Engineering a nanobody against a TnpC homeodomain protein

The starting design was a 122-residue nanobody, modelled against the helices and an intervening loop of the transposase TnpC homeodomain domain-containing protein from Reyranella soli.

Target sequence: MPSDLSAQRVELDCRRAELHCRSKALKAPRRDATEAQERAFVAELDRLEVASDELEQEISDLKTRAGQPLA

Starting design: QVQLQESGGGLVQPGGSLRLSCSASGSKFTFKYAGWYRQALGKQRELVANIRPKDITDYIDSVKGRFTISRDNAKNMVYLQMNSLKPEDTAVYFCNAVLRSASSPRNARLYWGQGTQVTVSS

Backbone model:
């Protein structure tokens, strides 16, 4: 439904903004940080990247549905 | 063995410009994260700028509009373009980065460089 697609677009845009904020809030550890702190930073960076990639795929899929006629 | 090496530091007059470079030696890598930090004499190291996946950047207020961080994964380079330099920008500048290799993607690690001196003096 076209109205459903608009609502989905708004939801995805909100999630994008939330991921952006989480990414900017993530601080790299100091040089004297423990190995565990460094590993935690790398792991969170990976999780944010994966989440961002998945979200961009959902947005791409939504655009495809909005642009294609139903079979 | 992966190493980060900074270059491009030096002595410059106020209002001048410098471009710092941070290179990764070794296998081909993707910079998943890179940051530039600075430490002035007698002060704590502070973040200056960073770049994250999807080219999300952040800067401290005192350098916004004057400094630009960028990366070129094809060349294994991260840059900090510093314009309109002021004496208070004088510091040792360090880069750090999370590097990911296609051959060992689960071994992404955080690395630090050794630093390059930037001196802004009239």
């Amino acid at each position: 439904m076209p109205s459903d697609l608009s609502a989905q677009r708004v939801e995805l845009d909100c999630r994008r903004a939330e991921l952006h904020c989480r990414s900017k809030a993530l601080k790299a550890p100091r040089r004297d940080a423990t190995e565990a702190q460094e590993r935690a930073f790398v792991a969170e960076l990976d999780r944010l990247e994966v989440a961002s990639d998945e979200l961009e795929q959902e947005i791409s899929d939504l655009k495809t549905r909005a642009g294609q006629p139903l079979a | 063995q992966v190493q980060l090496q900074e270059s491009g530091g030096g002595l410059v007059q106020p209002g001048g410009s410098l471009r710092l470079s941070c290179s990764a030696s070794g296998s081909k890598f993707t910079f998943k994260y890179a940051g530039w930090y600075r430490q002035a004499l007698g002060k704590q190291r502070e973040l200056v700028a960073n770049i994250r996946p999807k080219d999300i950047t952040d800067y401290i207020d005192s350098v916004k509009g004057r400094f630009t961080i960028s990366r070129d994964n094809a060349k294994n380079m991260v840059y900090l373009q510093m314009n309109s330099l002021k004496p208070e920008d004088t510091a040792v500048y360090f880069c750090n980065a999370v590097l990911r290799s296609a051959s060992s993607p689960r071994n992404a690690r955080l690395y630090w460089g050794q630093g390059t001196q930037v001196t802004v003096s009239s």

All structures and outcomes were computed, and none was confirmed by experiment. Residues are numbered sequentially along each chain, without an antibody numbering scheme.

Binder Y33 in CDR1 and V98 in CDR3 covered a hydrophobic patch formed by target A28, F41, V42 and L45. In CDR2, binder R52 hydrogen-bonded to the backbone of target S23, K24 and L26. Binder K32, K54 and R100 formed salt bridges along an acidic stretch of target helix.

Trial 1. The binder received two replacements, K to Y at position 32 and Y to L at position 33. K32 had paired with target E49, and Y33 had rested on target A28, F41 and L45. The predicted result was a large loss of binding relative to the starting design, which was kept. The variant could not be placed reliably, and either the missing charge or the missing ring at 33 may have been responsible.

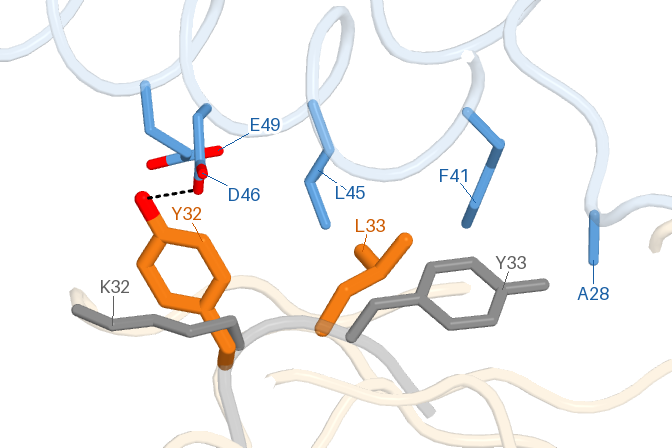
K to Y at 32 and Y to L at 33 (old side chains gray, new orange), with target A28, F41, L45, D46 and E49 (blue). Dashes in these pictures mark polar contacts in a single prediction; some don't hold up in repeat predictions, and the text doesn't count them.

Trial 2. The replacement T to W at position 57 altered a CDR2 residue that only grazed target K24. In the model, the variant bound about as well as the starting design and was set aside. Tryptophan found no lasting contact, suggesting that its bulk lay outside the interface.

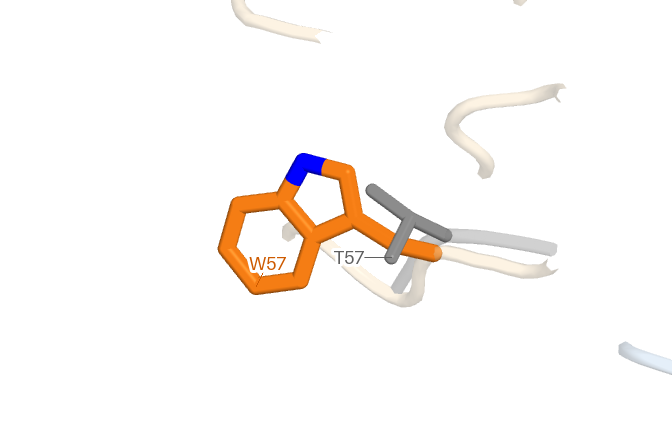
T to W at position 57, with no target residue near enough to draw.

Trial 3. The same threonine beside target K24 was made smaller, T to S at position 57. This was expected to leave binding unchanged and was not kept. Serine made no steady contact, and the contacts of binder D58 with target K24 and binder G113 with target R31 lapsed, apparently at little cost.

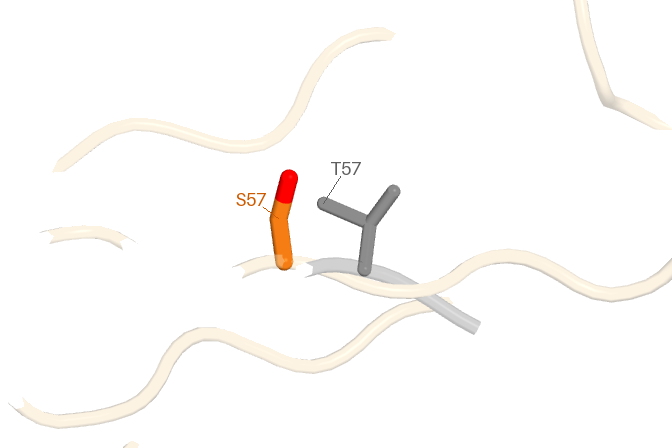
T to S at position 57, with no target residue in drawing range.

Trial 4. Y to R at position 33 was combined with R to F at position 100. The tyrosine had covered the hydrophobic patch, and the CDR3 arginine had paired with target D46. The variant was predicted to bind far less avidly than the starting design and was dropped. No dependable pose emerged. A charge on a nonpolar surface is a plausible cause, although the salt bridge was removed too.

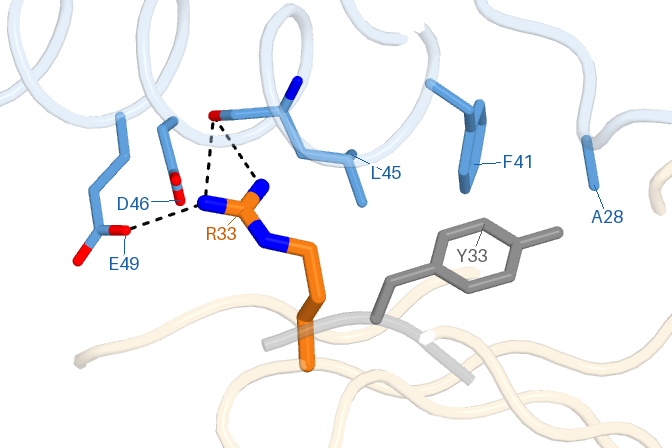
Y to R at position 33, with target A28, F41, L45, D46 and E49.

Trial 5. The replacements were F to Y at position 29, a CDR1 site without steady contact, and R to I at position 52, which had bonded to the backbone of target S23, K24 and L26. The target was predicted to be held about equally tightly, so the starting design stayed. Binder Y29 remained unengaged, while I52 lay against target S23 and L45. Nonpolar packing may have offset the lost hydrogen bonds.

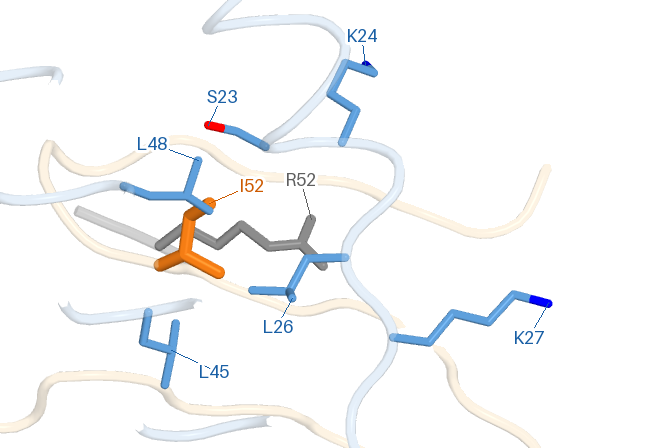
R to I at position 52, with target S23, K24, L26 and L45.

Trial 6. N to F at position 96 enlarged a CDR3 residue that had just brushed target A28. The computed result was a loss of binding relative to the starting design, and asparagine was retained. The pose was too uncertain to explain this, though the ring may have lacked room.

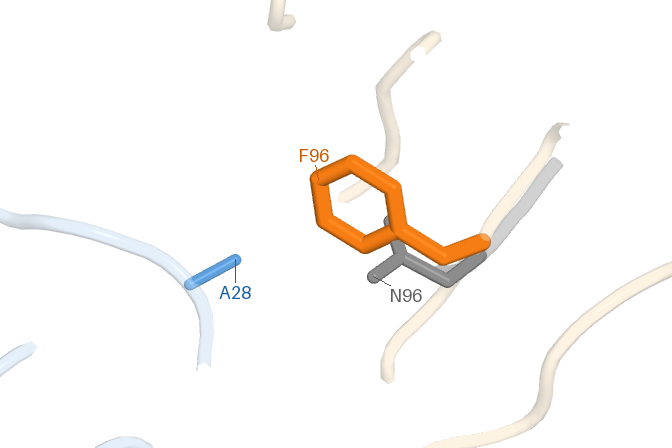
N to F at position 96, beside target A28.

Trial 7. I to Q at position 56 put a polar side chain where CDR2 had leaned on target H20 and K24. The modelled variant was equivalent to the starting design and was not adopted. Glutamine only skimmed target S52, but binder Y33 reached target L26 and binder Y37 engaged target A28, perhaps compensating.

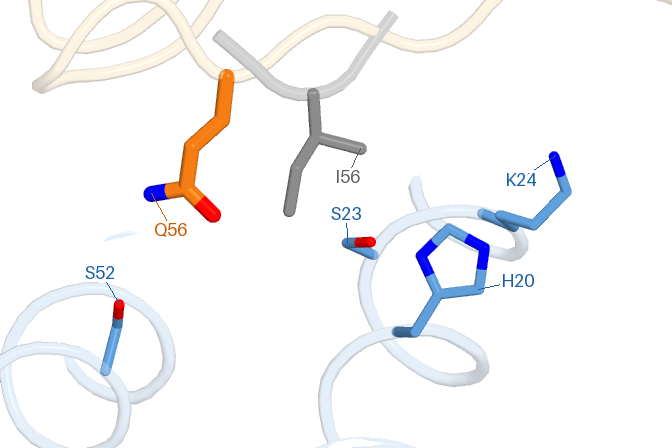
I to Q at position 56, with target H20, S23, K24 and S52.

Trial 8. K to S at position 54 accompanied L to I at position 110. The CDR2 lysine had paired with target D53, and the CDR3 leucine had touched target P29 and E38. The pair was expected to weaken binding and was discarded. With no trustworthy pose, the lost charge and the altered branching both remained possible causes.

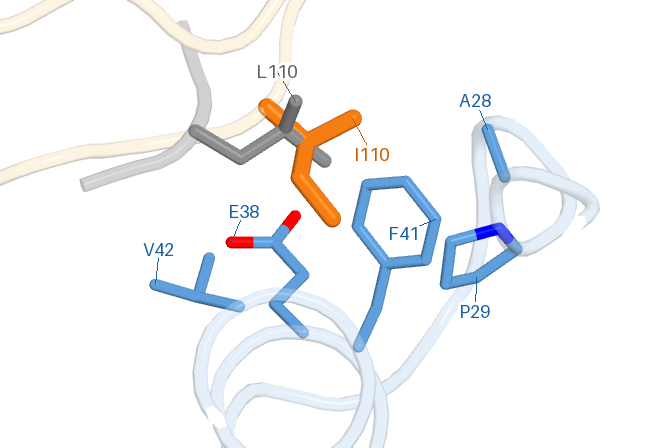
L to I at position 110, with target A28, P29, E38, F41 and V42.

Trial 9. CDR3 received A to R at position 102 and A to P at position 108. The first alanine had no steady contact, and the second barely reached target V42. The variant was predicted to bind more avidly than the starting design and became the best design so far. Binder P108 packed against target V42, while R102 stayed free. Elsewhere, binder Y33 and Y37 gained contacts with target L26 and A28, and CDR2 lost some packing. Proline may have stiffened the loop, but neither replacement was tested alone.

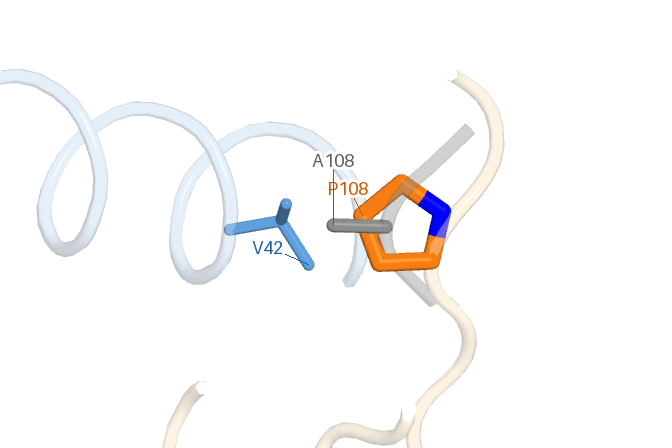
A to P at position 108, beside target V42.

Trial 10. Next came R to F at position 52, where arginine now hydrogen-bonded to target S23 and touched target L26 and L48. With this replacement the target was predicted to be held more tightly, and it was carried forward. The ring lay against target S23, K24, L26 and L45, and neighbouring CDR2 residues gained packing, although the recent gains at binder Y33 and Y37 disappeared. An aromatic face probably suited this partly nonpolar site better than a flexible, charged chain.

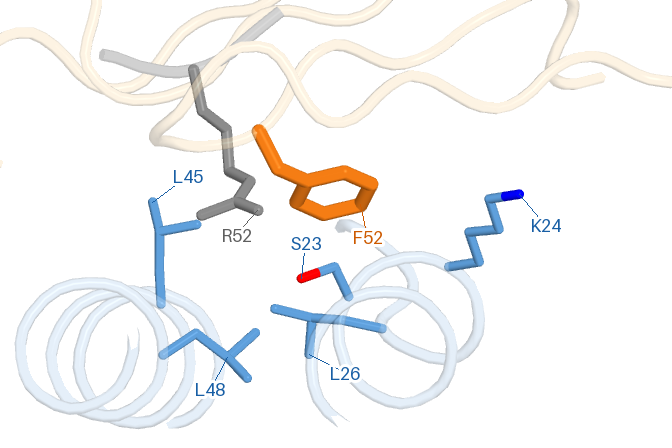
R to F at position 52, with target S23, K24, L26, L45 and L48.

Trial 11. Y to F at position 33 was paired with V to P at position 98. Both residues had covered the hydrophobic patch, the valine touching target F41, V42 and L45. The predicted result was a large loss relative to the best design so far, and neither was kept. Binder F33 preserved the tyrosine's contacts, whereas P98 retained only target V42. This pointed toward the proline, without excluding a role for the tyrosine hydroxyl.

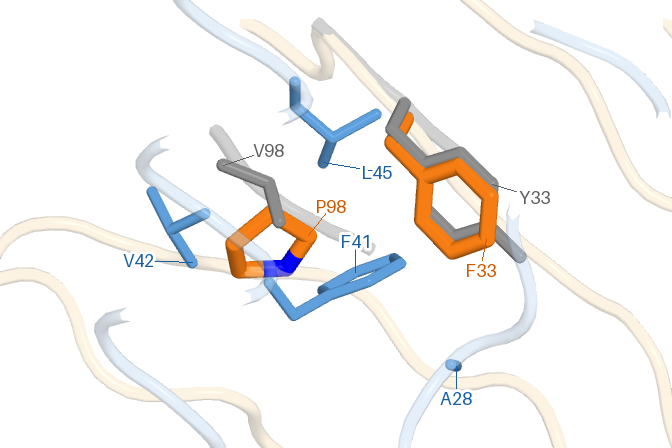
Y to F at 33 and V to P at 98, with target A28, F41, V42 and L45.

Trial 12. Y to R at position 33 was tried with R to W at position 100. The tyrosine still sat on target A28, F41 and L45, while the arginine now paired with target E49. The variant was modelled as a severely compromised binder and was dropped. Its placement was unresolved, but as in trial 4, a charge facing the hydrophobic patch was a likely contributor.

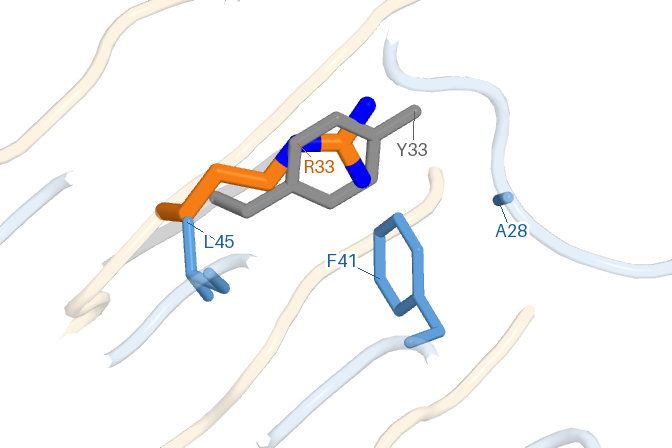
Y to R at position 33, with target A28, F41 and L45.

Trial 13. The replacements were F to Y at position 29 and F to Y at position 52. The first ring had no steady partner, and the second lay on target S23, K24, L26 and L45. Together they were expected to improve binding, and both entered the best design so far. Binder Y52 gave up target L45 but kept its other packing and hydrogen-bonded to the backbone of target S23 and L26. It thus combined a ring with bonds like those of the original arginine. Because Y29 made no lasting contact, Y52 was the likelier cause, though it was not isolated.

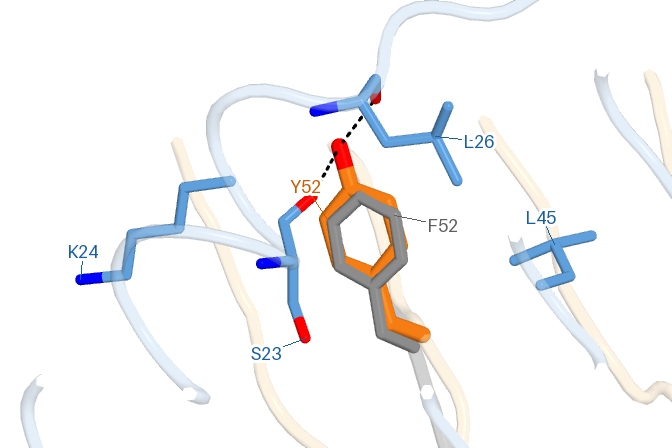
F to Y at position 52, with target S23, K24, L26 and L45.

Trial 14. P to F at position 53 changed a CDR2 residue resting on target L45 and E49. The variant was predicted to bind far less avidly than the best design so far and was rejected. Phenylalanine kept those contacts and added target L48 and S52, while binder I56 lost target S23. The contacts did not explain so large a decline.

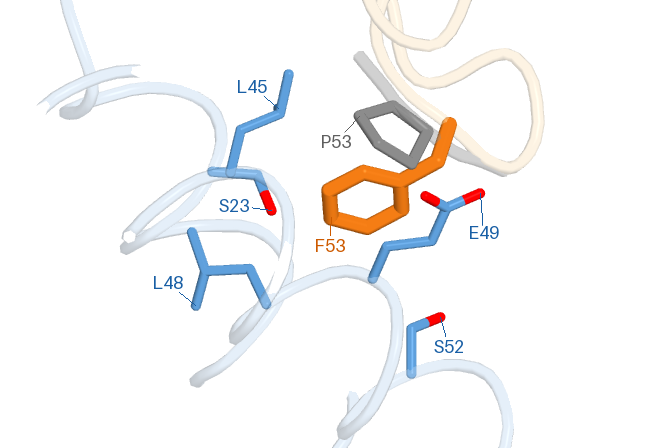
P to F at position 53, with target S23, L45, L48, E49 and S52.

Trial 15. P to F at position 53 was repeated alongside K to R at position 54. The proline had touched target L45 and E49, and the lysine had paired with target D53 and E56. The target was predicted to be held about as tightly as by the best design so far, which stayed. Binder F53 packed as in trial 14, while R54 hydrogen-bonded to target S52 and paired with target D53. Arginine appeared to offset the ring's cost, possibly through that new bond.

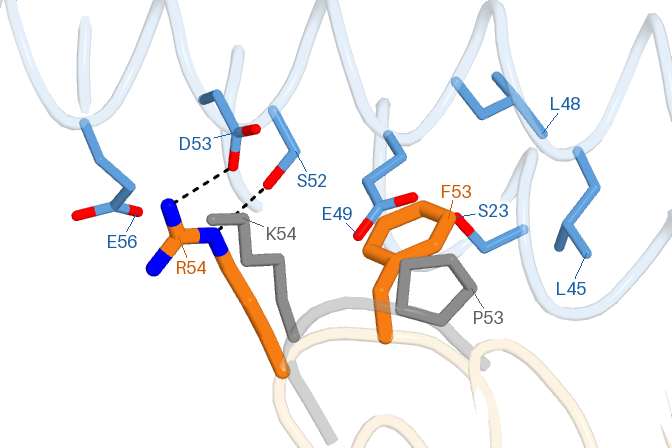
P to F at 53 and K to R at 54, with target L45, E49, S52, D53 and E56.

Trial 16. R to P at position 100 replaced the CDR3 partner of target E49. The computed result was parity with the best design so far, and arginine was retained. Proline made no steady contact, suggesting that the salt bridge was dispensable and that trials 4 and 12 suffered mainly at position 33.

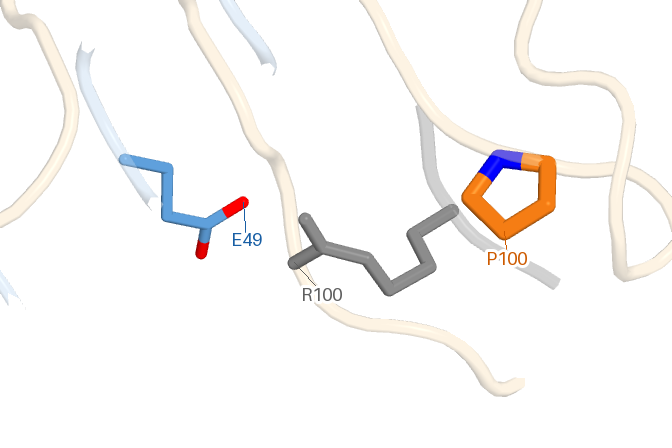
R to P at position 100, beside target E49.

Trial 17. K to R at position 54 was combined with P to D at position 105. The lysine had bridged target D53 and E56, while the CDR3 proline had no regular partner. The modelled variant matched the best design so far and was not adopted. Binder R54 kept the salt bridge to target D53 and packed against target S52 and E56, and D105 stayed unengaged. Either positive side chain seemed to suit this acidic site.

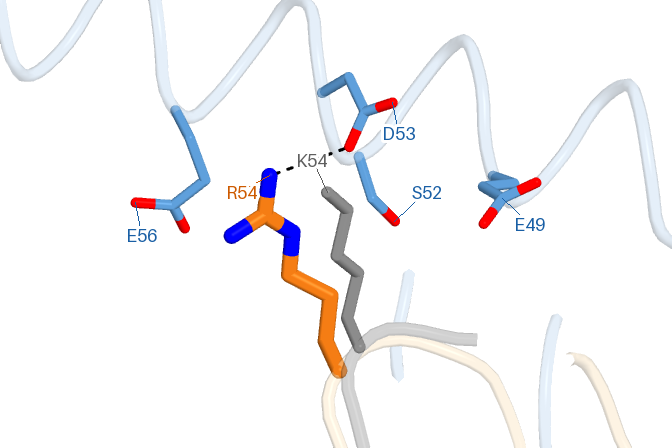
K to R at position 54, with target E49, S52, D53 and E56.

Trial 18. Y to M at position 33 exchanged the ring on target A28, F41 and L45 for a flexible chain. This was expected to weaken binding, so tyrosine stayed. Methionine reached target F41 and L45 but not A28, suggesting that it covered the patch less fully.

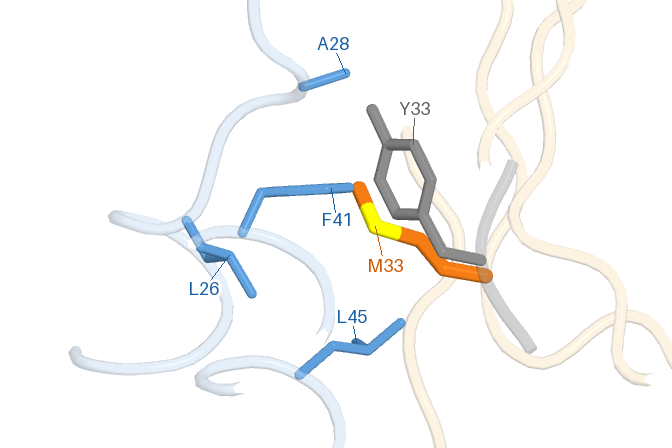
Y to M at position 33, with target L26, A28, F41 and L45.

Trial 19. Y to I at position 33 put a branched side chain in place of the ring on the same patch. The variant was predicted to bind far less avidly than the best design so far and was discarded. No reliable arrangement was found. Isoleucine was probably too short to span the surface that tyrosine had covered.

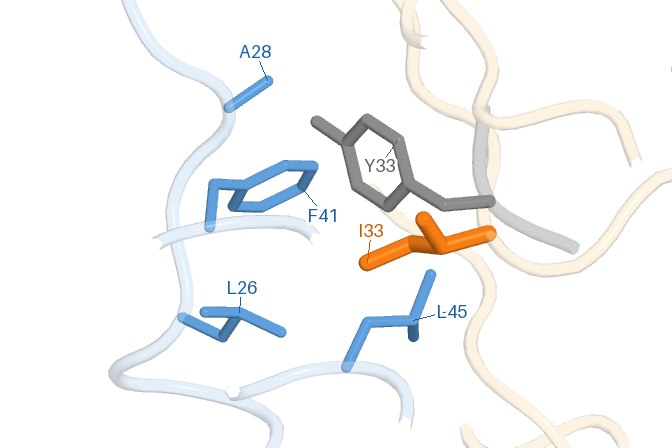
Y to I at position 33, with target L26, A28, F41 and L45.

The best design overall came from trial 13, carrying F to Y at position 29, R to Y at 52, A to R at 102 and A to P at 108. Its predicted binding was far better than that of the starting design, and its interface was modelled with moderate confidence.

Final design: QVQLQESGGGLVQPGGSLRLSCSASGSKYTFKYAGWYRQALGKQRELVANIYPKDITDYIDSVKGRFTISRDNAKNMVYLQMNSLKPEDTAVYFCNAVLRSRSSPRNPRLYWGQGTQVTVSS

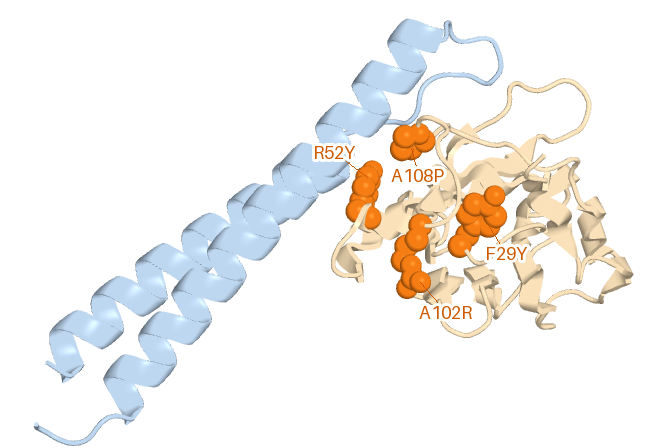
The final complex, with the target pale blue, the binder pale orange and side chains that differ from the start as orange spheres.

The predictions favored a binder that covered the hydrophobic patch around target F41 and L45 with tyrosine at position 33 and valine at 98. At binder position 52 they favored an aromatic ring, probably best as tyrosine, which could also bond to the backbone of target S23 and L26. Proline at 108, against target V42, was favored together with arginine at 102. Lysine or arginine at 54 suited the acidic site around target D53, whereas the replacements tried alone at binder positions 56, 57 and 100 mattered little. The predictions argued against aliphatic or positively charged side chains at 33, phenylalanine at 96, phenylalanine at 53 without arginine at 54, and probably proline at 98.